Researcher: Which surface of the target does this nanobody cover?

Modeller: It covers a helix and the adjoining loop and strands of DivIVA, a cell division initiation protein from Nocardiopsis. All structures and outcomes here are predicted by computer, not measured.

Researcher: The target sequence is: MHPLAPALPEPEFDLVLRGFDRNQVADVIEHGLRALVSPGSSTISGEWLRAPEFDVVLRGLDRDQVLDYLGLLADRLDGRQDGTRPHTGS

The starting nanobody is: QVQLAESGGGLVQAGGSLRLSCAASGRTFEIYTQGWFRQAPGKERDFVAGIIISNGATYYADSVKGRFTITRDNYKNTLYLQMDSLKPEDTAVYYCKGFVFDFSRRKLVNVWGQGTLVTVSS

Predicted starting complex, target first:
């Protein structure tokens, strides 16, 4: 475990009444994870992850669980992008 | 419940090749993506390669591009990792991962295999 980077928890979202469409959630989560693990393959931002547009459906994923996870993912993406910027020296 | 089982690990000389397999079994699940991760001793688990099930798009960590190839047989629910031009730094336990909706648990979750050891000697 890296002491300087908080571990990203495993994604786990319950099926509930009046939740987010699971196909849409899975798509957004995978785009975010792809951006973390392969930065050159994606241009998405933490802001994109924090403002998702999901349909609410009768049997969907728990909205708080999804939004909380996307917030963590967005924070991790912002930190990785900041950490990879060139150092200018002093 | 869905289960993933890796196989194909072993000892190989630098420059050699191995093919890993990951069989998905169980009923009542939907797989959205699958991937390979690896963990060397004393290190965190690192991404290796991934595949999006719906369109077959693949992506790779920079350290393995051009050397590793991820593929999937959708009928057998089996994921493969062809590893060519192996180096000692590829030595790790390799894990298969699926991002799945498990209808029996009513949850969208990652599922991990048990891991298979790959040792690359110089």
């Amino acid at each position: 475990m890296h002491p300087l980077a908080p571990a990203l928890p495993e994604p786990e979202f319950d099926l509930v009444l009046r939740g987010f469409d699971r196909n849409q959630v899975a798509d957004v989560i995978e785009h975010g994870l792809r951006a973390l693990v392969s930065p050159g393959s994606s241009t998405i931002s933490g802001e994109w992850l924090r403002a998702p547009e999901f349909d609410v459906v009768l049997r969907g994923l728990d909205r708080d669980q999804v939004l909380d996870y996307l917030g963590l993912l967005a924070d991790r993406l912002d930190g990785r992008q900041d950490g990879t910027r060139p150092h200018t020296g002093s | 419940q869905v289960q993933l089982a890796e196989s194909g690990g072993g000892l190989v000389q630098a420059g050699g090749s191995l093919r890993l397999s990951c069989a998905a079994s169980g009923r009542t699940f939907e797989i959205y993506t699958q991937g390979w991760f690896r963990q060397a001793p004393g290190k965190e688990r690192d991404f290796v390669a991934g595949i999006i099930i719906s369109n077959g798009a693949t992506y790779y960590a920079d350290s393995v591009k051009g050397r590793f190839t991820i593929t999937r047989d959708n009928y057998k629910n089996t994921l493969y990792l062809q590893m060519d031009s192996l180096k000692p730094e590829d030595t790790a336990v390799y894990y298969c991962k699926g991002f799945v909706f498990d209808f029996s648990r009513r949850k969208l979750v990652n599922v991990w295999g048990q891991g298979t050891l790959v040792t690359v000697s110089s």

Numbering runs sequentially along each chain, with no antibody scheme, and mutations are always in the nanobody. What does Y32E do in CDR1?

Modeller: Y32 lies against target N23 and A26, hydrogen bonding to N23. The mutant is a predicted loss. Glutamate keeps that bond and adds a salt bridge to target R22, which apparently cannot make up for the missing ring.

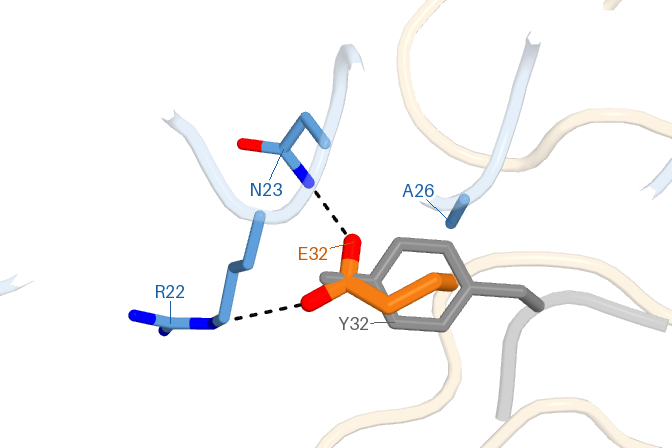
Y32E near target R22, N23 and A26, with the old side chain gray, the new one orange and target residues blue. These views use one predicted model apiece and draw its polar contacts as dashes; a bond that most other predictions lack is treated as absent in the text.

Researcher: And K97H, in CDR3?

Modeller: K97 has no lasting target contact, yet this is a large predicted loss, with no reliable bound arrangement. Contacts don't explain it; perhaps lysine supports the loop's shape.

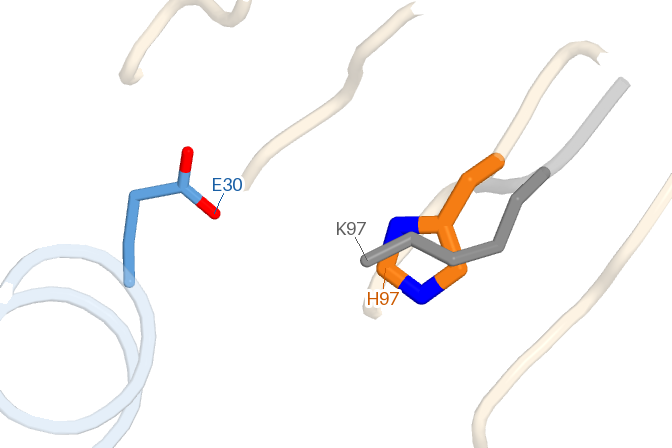
K97H with target E30.

Researcher: What about V109E, also in CDR3?

Modeller: V109 rests against target E12. Glutamate is predicted to stabilize the complex and enters the working design. It still touches E12, bringing like charges together, so the contacts offer no explanation.

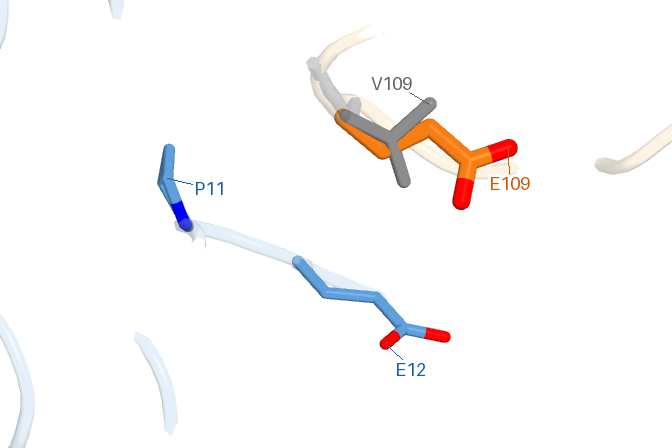
V109E beside target P11 and E12.

Researcher: How does N55D in CDR2 fare?

Modeller: N55 makes no steady contact with the target. The mutation brings a large predicted gain and is kept. Aspartate makes none either, though nanobody Y59 now reaches target S38. The effect may be indirect, through loop shape or overall charge.

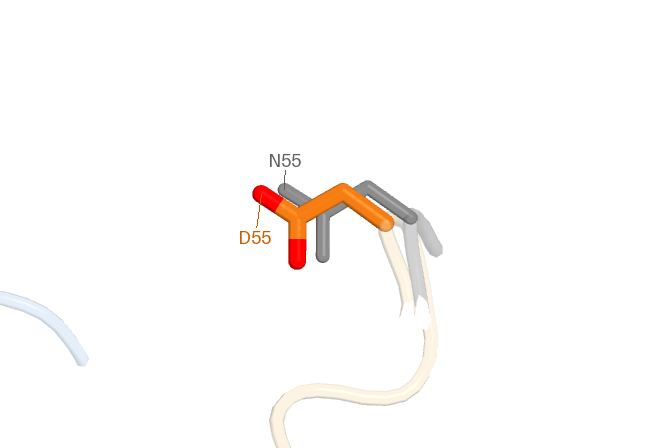
N55D, with no target residue close enough to draw.

Researcher: And Y59G, in the same loop?

Modeller: Y59 covers target R34, V37 and S38. Removing its side chain is predicted to destabilize the complex. Glycine only grazes R34 and the nanobody shifts, suggesting that the ring steadies it at this end of the helix.

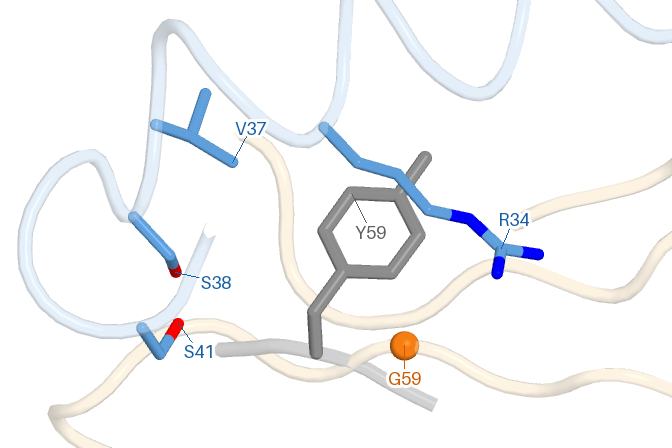
Y59G with target R34, V37, S38 and S41.

Researcher: What happens with L108Q in CDR3?

Modeller: L108 nestles among target F13, A26 and L61, and its backbone hydrogen bonds to that of F13. A large predicted loss follows. Glutamine retains the backbone pairing and bonds to the backbone of target R22, but loses A26. A polar amide probably suits this hydrophobic pocket poorly.

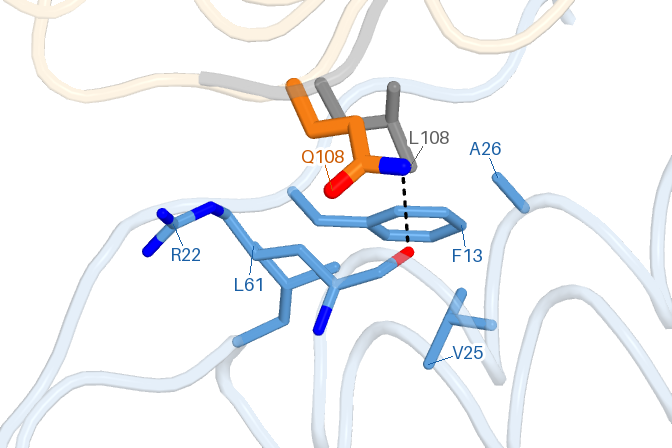
L108Q among target F13, R22, V25, A26 and L61.

Researcher: How about Y32I+L108F?

Modeller: Y32 meets target N23 and A26, while L108 occupies that pocket. Together the mutations are predicted to destabilize the complex severely. No dependable binding arrangement emerges, and this mutant cannot tell us which is responsible.

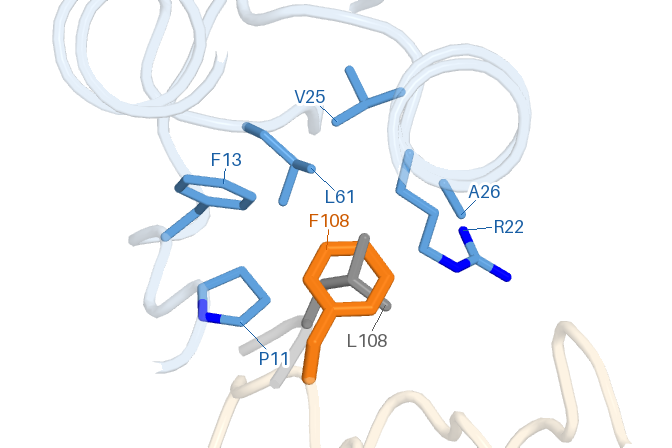
L108F, from Y32I+L108F, among target P11, F13, R22, V25, A26 and L61.

Researcher: And T33S+N110F, spanning CDR1 and CDR3?

Modeller: T33 leans on target E30; N110 touches target P11 and hydrogen bonds to E10. The pair is a predicted gain, and both join the working design. S33 makes a backbone hydrogen bond with target E30, while F110 spreads over E10, P11 and L33. Either change could account for the gain.

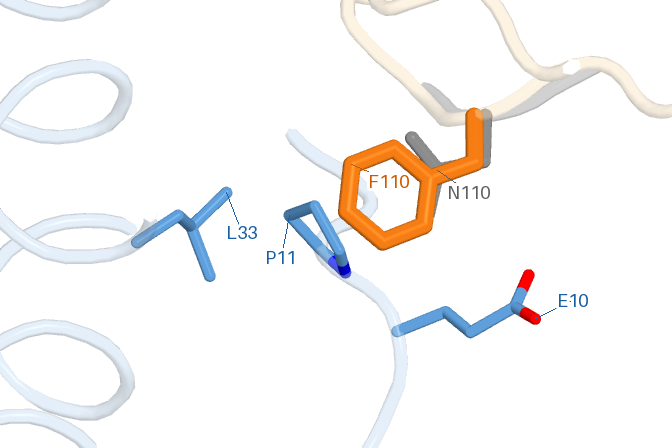
N110F, from T33S+N110F, with target E10, P11 and L33.

Researcher: What does Y32T+Y59D do?

Modeller: Y32 now hydrogen bonds to target R22 as well as N23 and touches A26; Y59 covers R34, V37 and S38. Replacing both gives a predicted loss. Threonine keeps only A26, and aspartate just brushes R34. Both shorter side chains cover less helix, a plausible cause, though their shares are unknown.

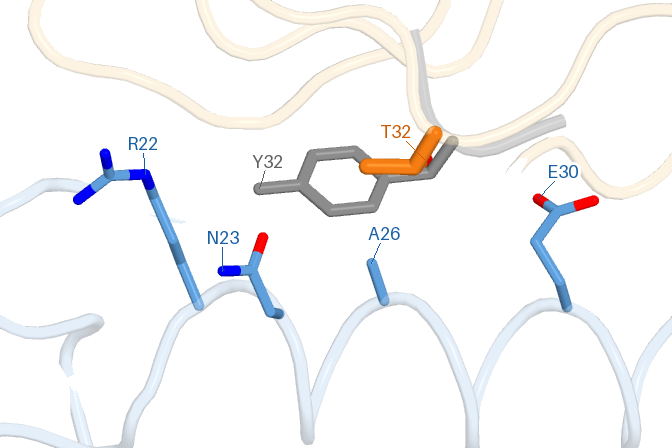
Y32T, from Y32T+Y59D, with target R22, N23, A26 and E30.

Researcher: And the reversion F110N?

Modeller: F110 contacts target E10, P11 and L33. Predicted stability is essentially unchanged, and the working design keeps phenylalanine. Asparagine gives up L33 but recovers the hydrogen bond to E10, apparently an even trade. That points to T33S as the likelier source of the earlier gain.

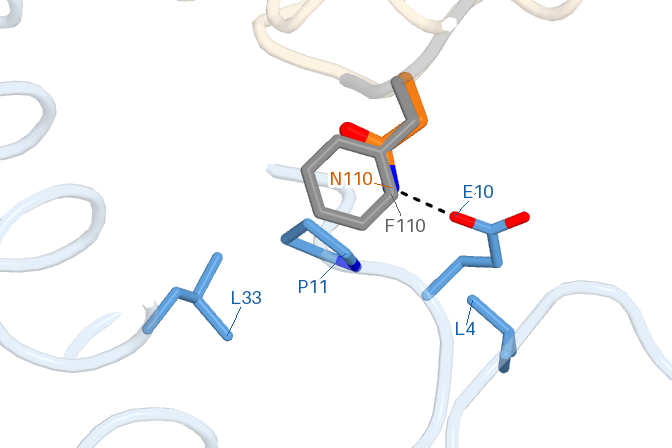
F110N with target L4, E10, P11 and L33.

Researcher: What about R106V+K107H in CDR3?

Modeller: R106 touches target L15 and pairs with its backbone; K107 forms salt bridges with target E12 and D14. The result is a large predicted loss. Valine preserves the L15 contacts and histidine hydrogen bonds to D14, but K107's salt bridges vanish, although nanobody R105 picks up one to E12. Less positive charge beside this acidic stretch is a likely cause, with neither mutation isolated.

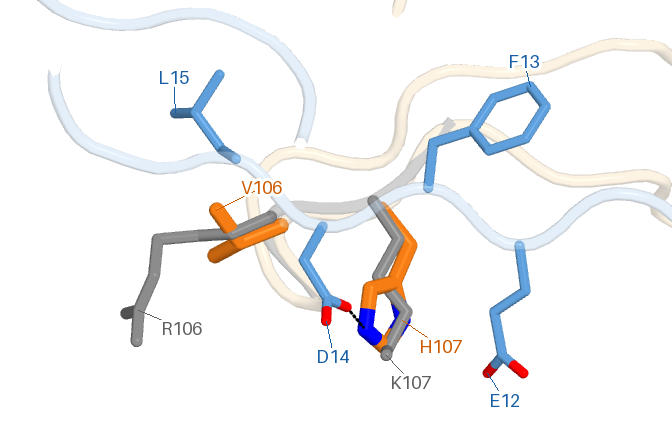
R106V+K107H along target E12, F13, D14 and L15.

Researcher: And Y32A+K107I?

Modeller: Y32 engages target R22, N23 and A26, and K107 bridges E12 and D14. This combination is predicted to destabilize the complex. Alanine hardly reaches the helix, and isoleucine touches E12 without a charge to offer. The lost ring, the lost salt bridges or both could be responsible.

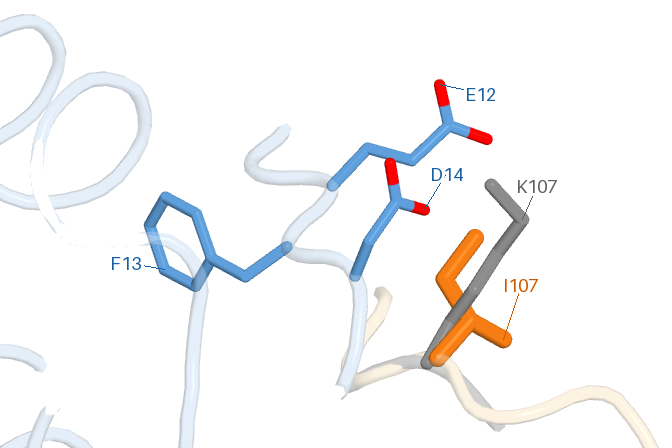
K107I, from Y32A+K107I, with target E12, F13 and D14.

Researcher: How does L108F do alone?

Modeller: Leucine sits among target F13, A26 and L61, paired with the F13 backbone. Phenylalanine is a predicted loss. It additionally reaches target P11 and R22, but the nanobody shifts, and the backbone bonds from position 108 to F13 and from R106 to L15 disappear. The ring seems too bulky to let CDR3 lie along the target strand.

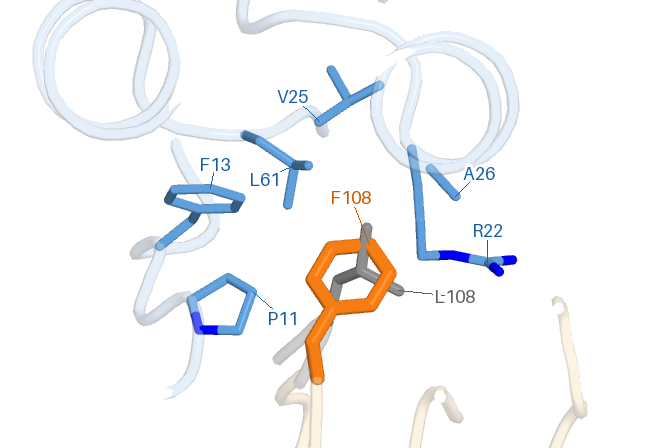
L108F among target P11, F13, R22, V25, A26 and L61.

Researcher: And T58A in CDR2?

Modeller: T58 only skims target R34. The prediction hardly moves, so threonine stays. Alanine has no steady contact, suggesting that this side chain contributes little.

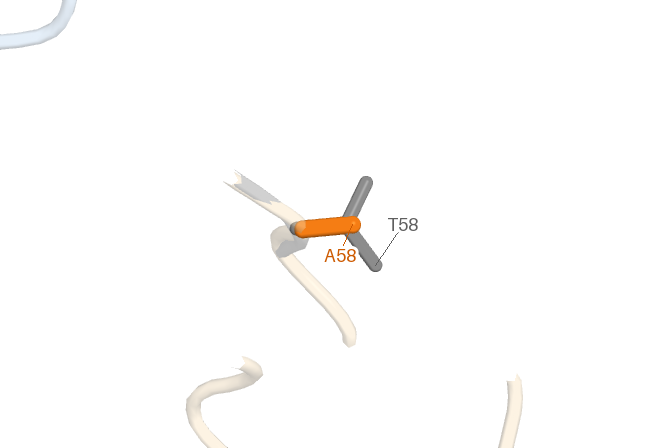
T58A, with no target residue near enough to draw.

Researcher: What about F99P in CDR3?

Modeller: F99 lies against target P11, A26, I29 and E30. Proline is predicted to destabilize the complex greatly, leaving no trustworthy bound arrangement. It removes the ring from a mostly hydrophobic patch and may also distort the loop's backbone.

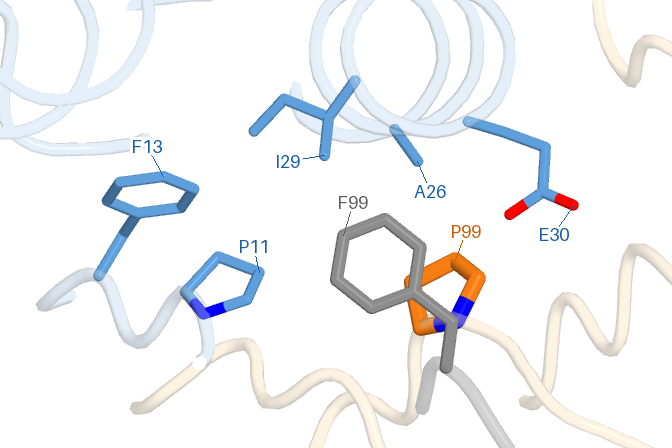
F99P with target P11, F13, A26, I29 and E30.

Researcher: And F110K?

Modeller: F110 spans target E10, P11 and L33. Lysine brings a predicted loss, leaving the working design as it is. It touches E10 and P11 but forms no salt bridge. Having neither phenylalanine's L33 contact nor asparagine's hydrogen bond may be what costs it.

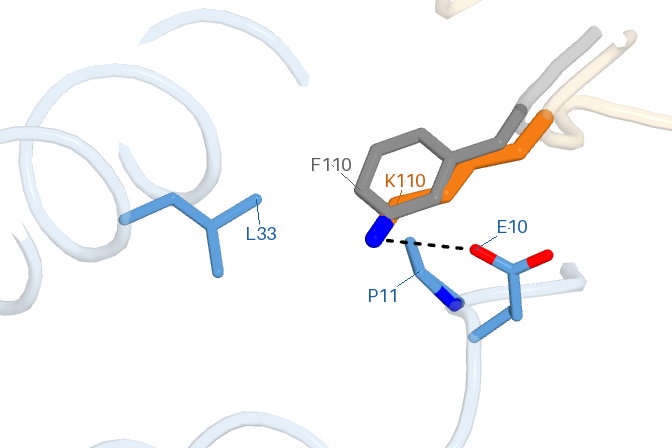
F110K with target E10, P11 and L33.

Researcher: How does F99I compare?

Modeller: It replaces the ring that meets target P11, A26, I29 and E30, and the predicted loss is large. Isoleucine makes only glancing contact with target I29, E30 and L33, and the nanobody shifts. Hydrophobicity alone appears insufficient; the site probably needs the ring's reach and flat shape.

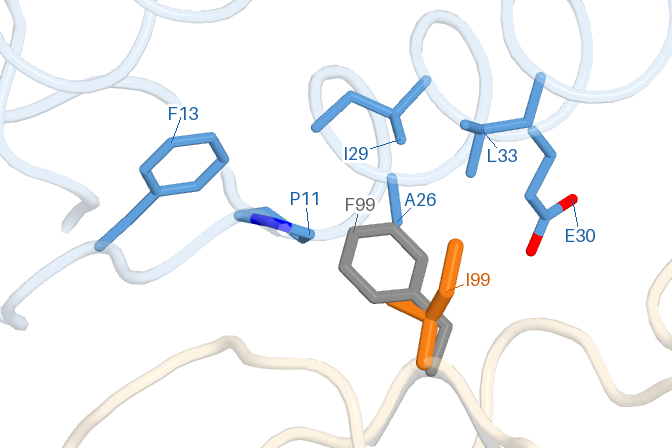
F99I with target P11, F13, A26, I29, E30 and L33.

Researcher: And E30T, in the nanobody's CDR1?

Modeller: Nanobody E30 forms a salt bridge with target R22. The mutant is predicted to be about as stable, and glutamate is retained. Threonine has no lasting target contact, so that bridge appears dispensable.

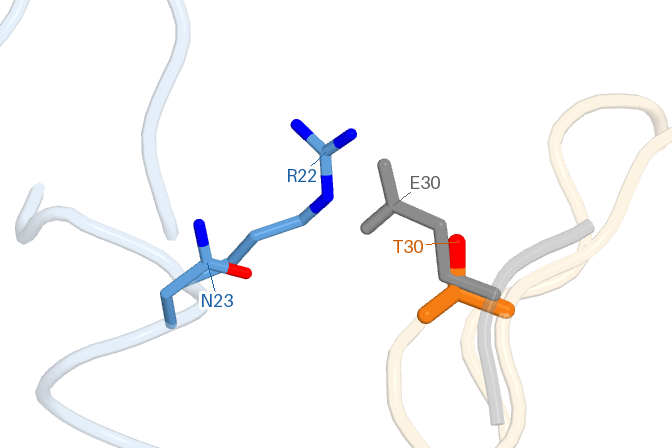
Nanobody E30T near target R22 and N23.

Researcher: Which design comes out best overall?

Modeller: The one carrying T33S+N55D+V109E+N110F, a large predicted gain over the start, with a confidently modelled interface.

Its sequence is: QVQLAESGGGLVQAGGSLRLSCAASGRTFEIYSQGWFRQAPGKERDFVAGIIISDGATYYADSVKGRFTITRDNYKNTLYLQMDSLKPEDTAVYYCKGFVFDFSRRKLEFVWGQGTLVTVSS

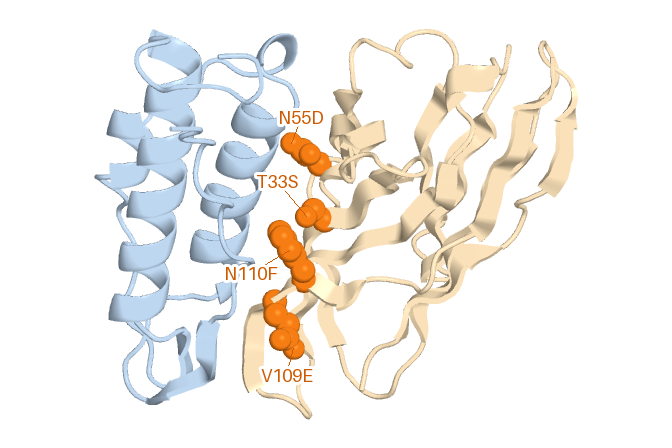
The final complex, with the target pale blue, the nanobody pale orange and side chains that differ from the start as orange spheres.

Researcher: So what does this target want from a binder?

Modeller: The predictions favor a CDR3 that pairs its backbone with target F13 and L15, places an aromatic ring at 99 against target P11, A26 and I29, and fits leucine at 108 into the hydrophobic pocket. Along the helix, they favor tyrosines at nanobody positions 32 and 59. Positive charge at 107 seems to suit target E12 and D14, though it changes only in double mutants.

They also favor nanobody S33, along with K97, D55 and E109, three preferences that contacts leave unexplained. Position 110 accepts phenylalanine or asparagine, while 30 and 58 tolerate the smaller residues tried. The changes they disfavor are trimming the rings at 32, 59 or 99, making 108 polar or bulkier, and putting histidine at 97 or lysine at 110.